Researcher: The target is a BolA family transcriptional regulator from Gammaproteobacteria: MSIQQSINASLKESFNPTELIIKNQSHLHKNHDEYRENSHFSVTIVSKCFEGISRINRHKMVYNSLRALLKKNIHALKIKAMTPQEYS

The starting nanobody, numbered sequentially along its chain like the target, is: QVQLQESGGGLVQAGGSLRLSCAASGYTGSIYFNGWYRQAPGKEREFVAAIFGVDYTIYADSVKGRFTISRDNAKNTVYLQMNSLKPEDTAVYYCAAIFDTRSSPLYWGQGTQVTVSS

Here is the predicted structure of the unmutated complex.
Amino acid sequence: MSIQQSINASLKESFNPTELIIKNQSHLHKNHDEYRENSHFSVTIVSKCFEGISRINRHKMVYNSLRALLKKNIHALKIKAMTPQEYS
Amino acid sequence: QVQLQESGGGLVQAGGSLRLSCAASGYTGSIYFNGWYRQAPGKEREFVAAIFGVDYTIYADSVKGRFTISRDNAKNTVYLQMNSLKPEDTAVYYCAAIFDTRSSPLYWGQGTQVTVSS
């Protein structure tokens, strides 16, 4: 299972999102000496779980769900966490 | 049909404790998110605490260290232990949940009143 597939599976299990967009952005480091495969991801996640929850706490929720992957594989994670109402 | 029922509210003096319960019925699957929210008169509903995933917890800053959320998955019940209560904690407390259902809606209870007197 790829790192991106693992991120997808973990977030679906934890938040049952209505939208989940994961982008591998490792190539955006302009391939100087920052040669990392599967190191940089952006996540857009839309879930009712975020209702009434601050942006900081939403980020903590997502980080907690991906903790093992963040420790081992992911160098940087950009998160956009929204409710369905905020997304539309 | 899924229902959430809060209980355990009431009148308590400042510094006291209450334990709120929220029992879910009409559901046979997993609950992967439970939250507590509160609304004081004339204010918007605000987040209090949530438990999700493998019992990860998140608290609003105003209650951190005083309130503890927990759950008993065998009983489909979530609890909010509220210690060191302040008059500012006076509100209607609402339980919310997302069940592992096809529709995945956020379900709300009808609320339970907590009144903290000085």
């Amino acid at each position: 299972m790829s790192i991106q597939q693992s991120i997808n599976a973990s977030l679906k299990e934890s938040f049952n999102p209505t939208e989940l967009i994961i982008k591998n952005q490792s190539h955006l480091h302009k391939n100087h000496d920052e040669y990392r495969e599967n190191s940089h991801f952006s996540v857009t996640i839309v879930s009712k779980c975020f209702e009434g929850i601050s942006r900081i706490n939403r980020h903590k929720m997502v980080y907690n769900s991906l903790r093992a992957l963040l420790k081992k594989n992911i160098h940087a994670l950009k998160i956009k966490a929204m409710t369905p109402q905020e997304y539309s | 049909q899924v229902q959430l029922q809060e209980s355990g509210g009431g009148l308590v003096q400042a510094g006291g404790s209450l334990r709120l319960s929220c029992a879910a019925s009409g559901y046979t699957g997993s609950i992967y998110f439970n939250g507590w929210y509160r609304q004081a008169p004339g204010k918007e509903r605000e987040f209090v605490a949530a438990i999700f995933g493998v019992d990860y917890t998140i608290y609003a800053d105003s209650v951190k260290g005083r309130f503890t959320i927990s759950r008993d998955n065998a009983k489909n019940t979530v609890y909010l232990q509220m210690n060191s209560l302040k008059p500012e904690d006076t509100a209607v407390y609402y339980c919310a949940a997302i069940f592992d259902t096809r529709s995945s809606p956020l379900y709300w209870g009808q609320g339970t009143q907590v009144t903290v007197s000085s």

Modeller: The structures and outcomes here are a structural model's predictions, plausible but not verified by measurement.

Researcher: The first design makes the binder edits F33L and Y56S. F33 rests against target C49 and M61, while Y56 touches target N64 and hydrogen-bonds to its backbone. What happens?

Modeller: It is predicted to bind more weakly than the starting design, which we keep. No reliable pose emerges. Shrinking both aromatic side chains may leave gaps, but their effects cannot be separated.

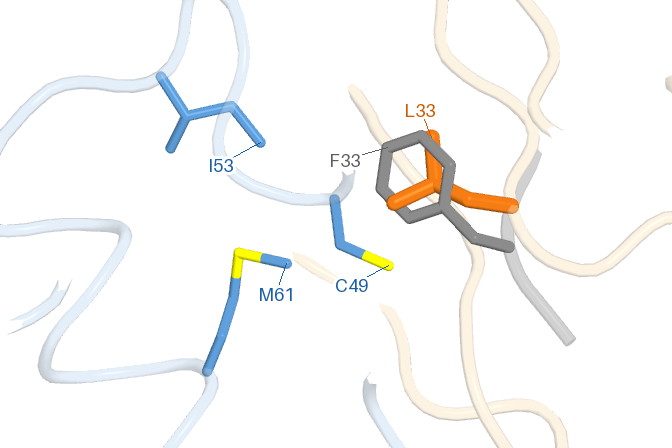
F33L near target C49, I53 and M61, with the old side chain gray, the new one orange and target residues blue. In every panel, a dashed line is a polar contact in that particular model; a bond that most other predictions lack is treated as absent in the text.

Researcher: What about Y32F with I98R? Y32 lies along target S14, F15 and N16, and I98 against target K48 and C49.

Modeller: That comes out far behind the start in the prediction, with no dependable pose. Arginine may fit poorly beside the positive K48, though the lost tyrosine hydroxyl could also matter.

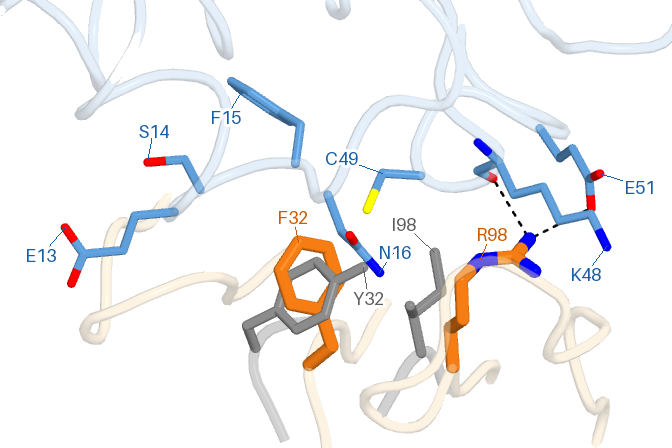
Y32F and I98R with target E13 through N16, K48, C49 and E51.

Researcher: And Y56D with Y59R, in CDR2? Y56 contacts target N64, while Y59 only grazes target N57.

Modeller: Predicted binding is about the same, so the start stays. D56 still touches N64 and forms a salt bridge with target R67, which may offset the lost ring and backbone hydrogen bond. R59 remains marginal.

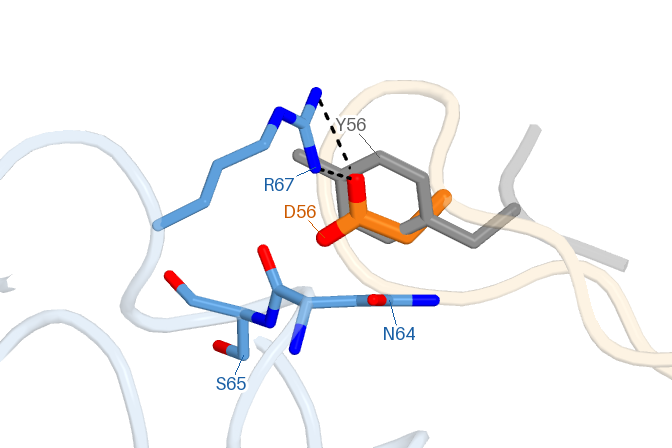
Y56D beside target N64, S65 and R67.

Researcher: Binder I58 sits against target N57, K60 and M61. What does I58R do?

Modeller: The design is less likely to bind than the start, by the model, and its placement is uncertain. A long, positive side chain probably suits neither the nonpolar M61 nor the positive K60.

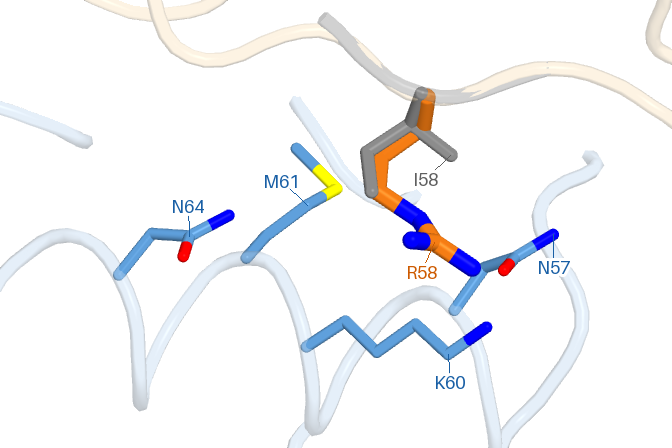
I58R laid onto the earlier design's pose, near target N57, K60, M61 and N64.

Researcher: I31, in CDR1, has no consistent contact with the target. How does I31T fare?

Modeller: It is predicted to bind more tightly and becomes the best design so far. Threonine makes no lasting contact either, so the contacts do not explain the gain.

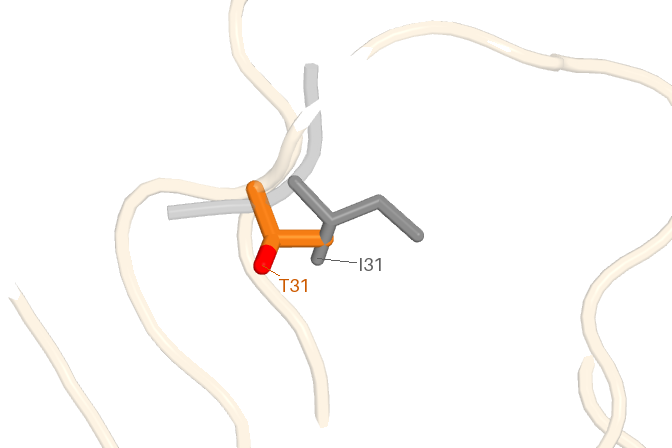
I31T, with no target residue close enough to draw.

Researcher: With T31 carried forward, F33 touches target C49, I53 and M61. What about F33W?

Modeller: The modelled interaction gets weaker, and F33 stays. There is no trustworthy pose, but tryptophan may be too bulky for this nonpolar patch.

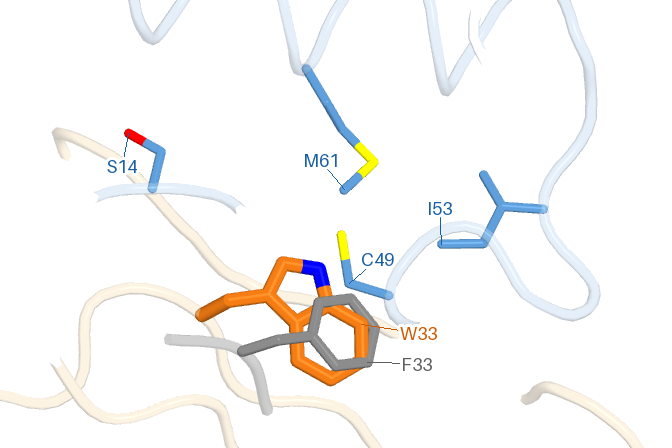
F33W near target S14, C49, I53 and M61.

Researcher: Suppose Y32S and F33S come together? Y32 now touches target E13 and N16, and F33 covers that same patch.

Modeller: The pair is predicted to destabilize the complex greatly and is dropped. No clear pose remains. Small, polar serines presumably cannot replace the surface these neighbouring rings supply.

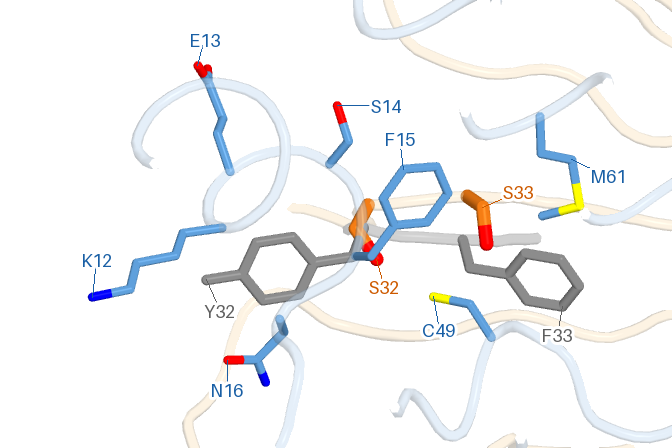
Y32S and F33S with target K12 through N16, C49 and M61.

Researcher: S30, also in CDR1, makes no regular target contact. What comes of S30R?

Modeller: It comes out ahead in the prediction and joins T31 in the best design so far. R30 lies against target E13, forming a salt bridge and a hydrogen bond to its backbone. Binder S104 also gains a hydrogen bond to target N16. Arginine's length and charge likely let it engage an acid that serine could not reach.

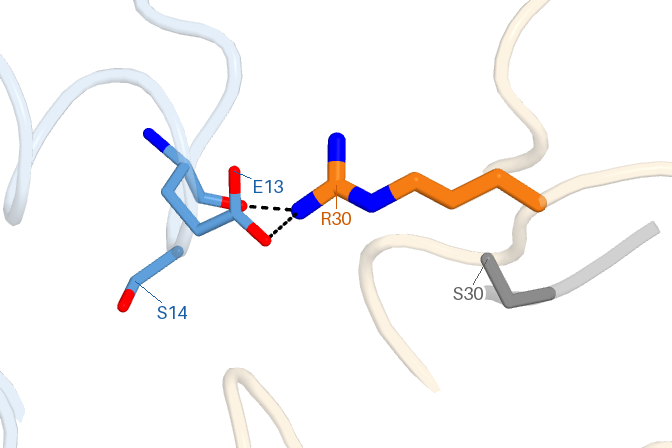
S30R beside target E13 and S14.

Researcher: In CDR3, how about S104W with L106R? S104 hydrogen-bonds to target N16 and, through its own backbone, to target K48. L106 touches target E51.

Modeller: This design is predicted to bind much more weakly, so neither edit stays. W104 meets target F15 and N16 and keeps the K48 bond. R106 forms a salt bridge with E51 and bonds to K48's backbone. However, binder R30 and Y37 lose packing against E13 and E51, and Y56 loses its hydrogen bond to target N64. The larger residues may gain local contacts by displacing the rest of the binder.

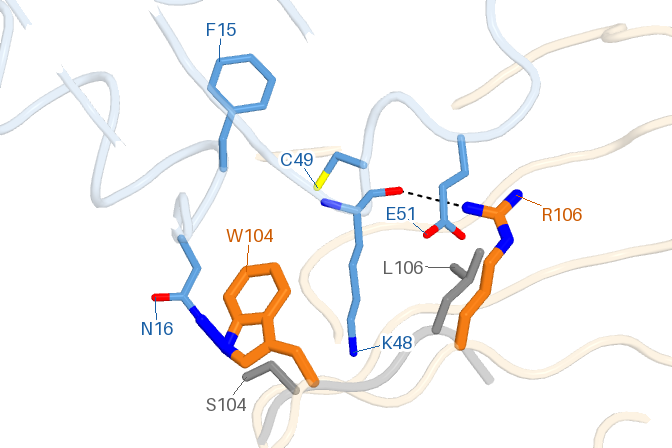
S104W and L106R with target F15, N16, K48, C49 and E51.

Researcher: And Y32H with L106Y? Y32 leans on target E13 and N16, and L106 on target E51.

Modeller: It falls behind the best design so far in the prediction. H32 bonds to E13's backbone and touches target F15 and N16, while Y106 meets target K48 and E51. Binder R30 loses its packing and backbone bond with E13, so histidine may be competing with it, though neither edit is isolated.

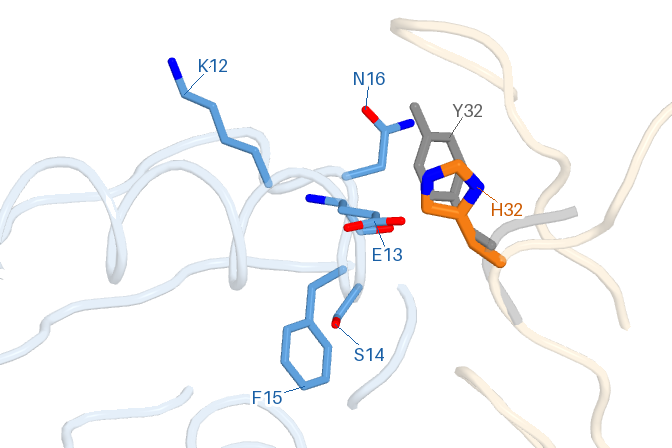
Y32H alongside target K12 through N16.

Researcher: What if Y32R comes with S103I? Y32 has those same contacts, and the backbone of S103 hydrogen-bonds to target K48.

Modeller: The modelled interaction weakens, and both edits are dropped. R32 touches N16 and bonds to the backbones of target K12 and E13, while I103 merely brushes N16. Binder L106 gains contact with K48, but R30 and S104 lose their hydrogen bonds to E13 and N16. The new bonds may simply come at the expense of existing ones.

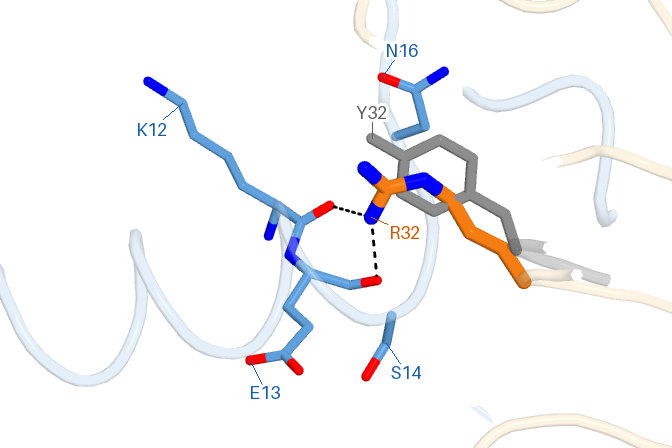
Y32R near target K12, E13, S14 and N16.

Researcher: What does Y32G do alone, removing the ring that meets target E13 and N16?

Modeller: It is predicted to bind more weakly, so Y32 stays. Glycine scarcely reaches target E13 and S14. Binder F52 and Y56 gain contacts, but R30 loses its backbone bond and packing with E13, and Y37 its packing on target E51. The ring probably helps position its neighbours as well as covering the target.

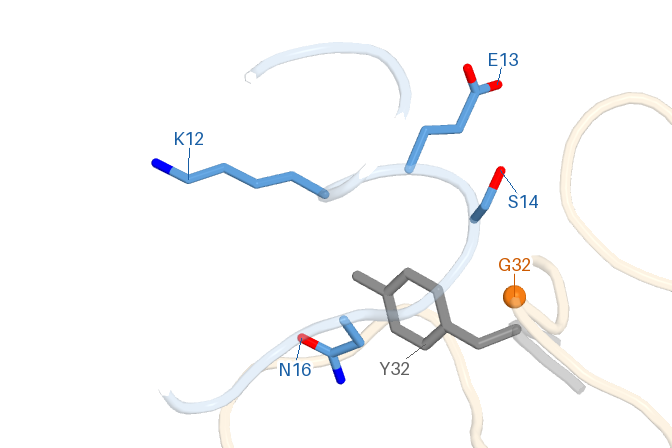
Y32G near target K12, E13, S14 and N16.

Researcher: T101, in CDR3, has no persistent target contact. Does T101R change anything?

Modeller: The prediction is essentially level, and the edit is not kept. R101 only skims target N16, apparently finding no partner for its charge. Binder R30's packing on E13 and S104's bond to N16 disappear without evident cost.

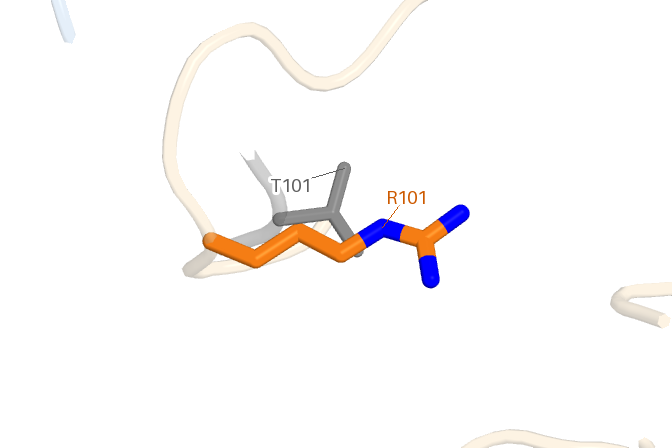
T101R, with no target residue near enough to show.

Researcher: How about Y32F with S103N? Y32 touches target E13 and N16, and S103 has its backbone bond to target K48.

Modeller: Predicted binding hardly changes, so the best design so far stands. F32 keeps both contacts, while N103 barely reaches K48, and the same R30 and S104 contacts lapse. The tyrosine hydroxyl thus looks dispensable. That casts suspicion on I98R in the earlier pair, although the background differs.

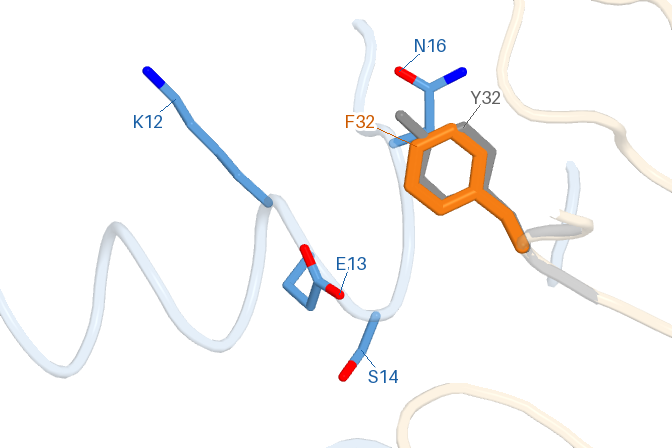
Y32F beside target K12, E13, S14 and N16.

Researcher: And T57L with P105E? T57, in CDR2, just brushes target N64, as P105, in CDR3, does target K48.

Modeller: Together they are predicted to stabilize the complex, and both enter the best design so far. L57 has no regular contact, and E105 still only grazes K48. Binder Y32 shifts from target E13 to S14 and F15, and F47 gains target G52, while R30's packing and Y56's hydrogen bond lapse. Attraction between glutamate and K48, or a subtle repositioning, could help, but neither edit can take the credit alone.

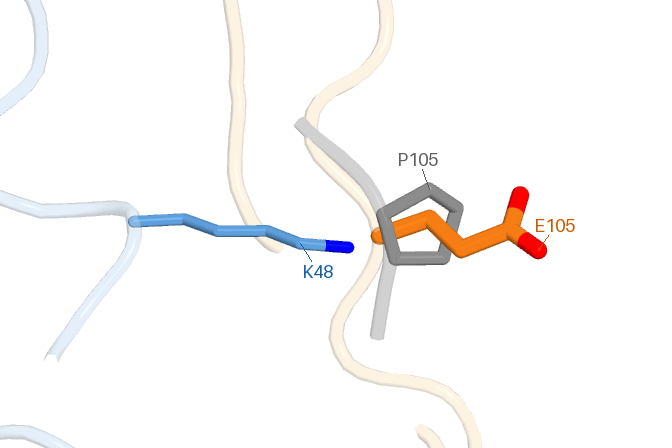
P105E near target K48.

Researcher: In that design, I58 rests on target N57 and M61. What follows from I58N?

Modeller: The design is far less likely to bind, by the model, so I58 stays. N58 retains only M61, and binder Y32 and F47 lose their newly gained contacts, though others appear. Together with I58R, this suggests the site needs a nonpolar side chain.

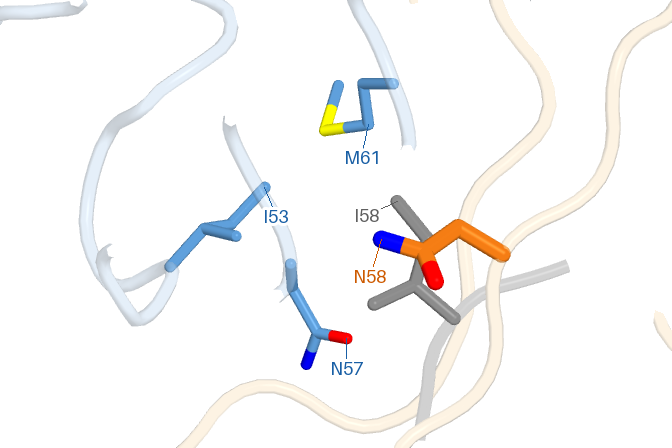
I58N with target I53, N57 and M61.

Researcher: And I98N, where isoleucine lies against target K48 and C49?

Modeller: The modelled interaction gets much weaker, and I98 is retained. N98 keeps C49 and hydrogen-bonds to target N16 but leaves K48. Binder Y32 loses target F15 and N16, and R30 its bond to E13's backbone. New polar contacts apparently cannot make up for the nonpolar fit.

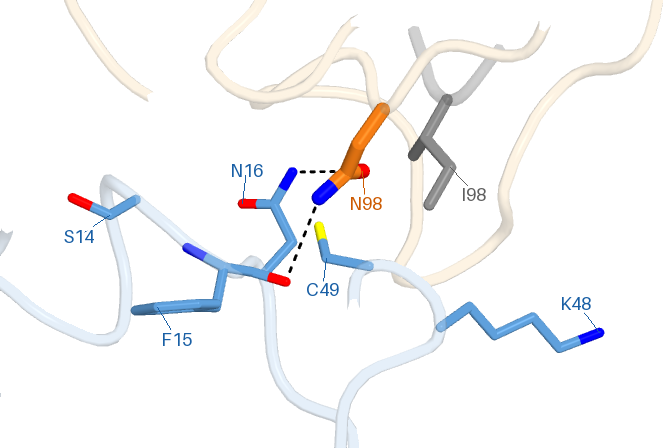
I98N among target S14, F15, N16, K48 and C49.

Researcher: Binder S103 now has no stable target contact. What about S103T?

Modeller: It ties roughly with the best design so far in the prediction and is not adopted. T103 lightly touches target K48, and binder W108 loses contact with target E51. This position seems to tolerate small polar residues.

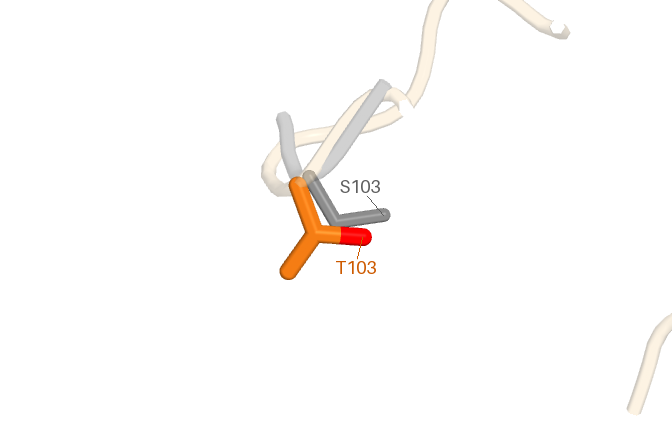
S103T, with no target residue close enough to appear.

Researcher: Which design is best overall?

Modeller: The one carrying S30R, I31T, T57L and P105E, which has a confidently modelled interface and is predicted to bind far more tightly than the start: QVQLQESGGGLVQAGGSLRLSCAASGYTGRTYFNGWYRQAPGKEREFVAAIFGVDYLIYADSVKGRFTISRDNAKNTVYLQMNSLKPEDTAVYYCAAIFDTRSSELYWGQGTQVTVSS

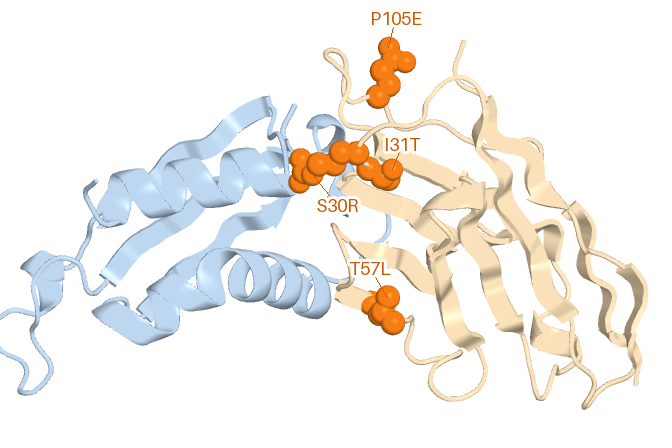
The whole final complex, with the target pale blue, the binder pale orange and side chains that differ from the start as orange spheres.

Researcher: So what does this target want from a binder?

Modeller: The predictions favor a closely fitted nonpolar centre: phenylalanine at binder position 33 against target C49 and I53, isoleucine at 58 against N57 and M61, and isoleucine at 98 against K48 and C49. At the edge, they favor tyrosine or phenylalanine at 32 beside target N16, and arginine at 30 pairing with target E13. Binder T31 and the L57 and E105 pair are also favored, despite little direct contact.

Binder F47 and F52 add aromatic packing, and Y37, R45 and W108 meet target E51, though no edit tests them. Position 56 may accept aspartate as well as tyrosine.

The predictions argue against polar or charged residues at 58 and 98, tryptophan at 33 and glycine at 32. Less certainly, since those edits come in pairs, they disfavor shrinking 33 or enlarging 104 and 106. A new hydrogen bond or salt bridge seems worth little when it disrupts the surrounding fit.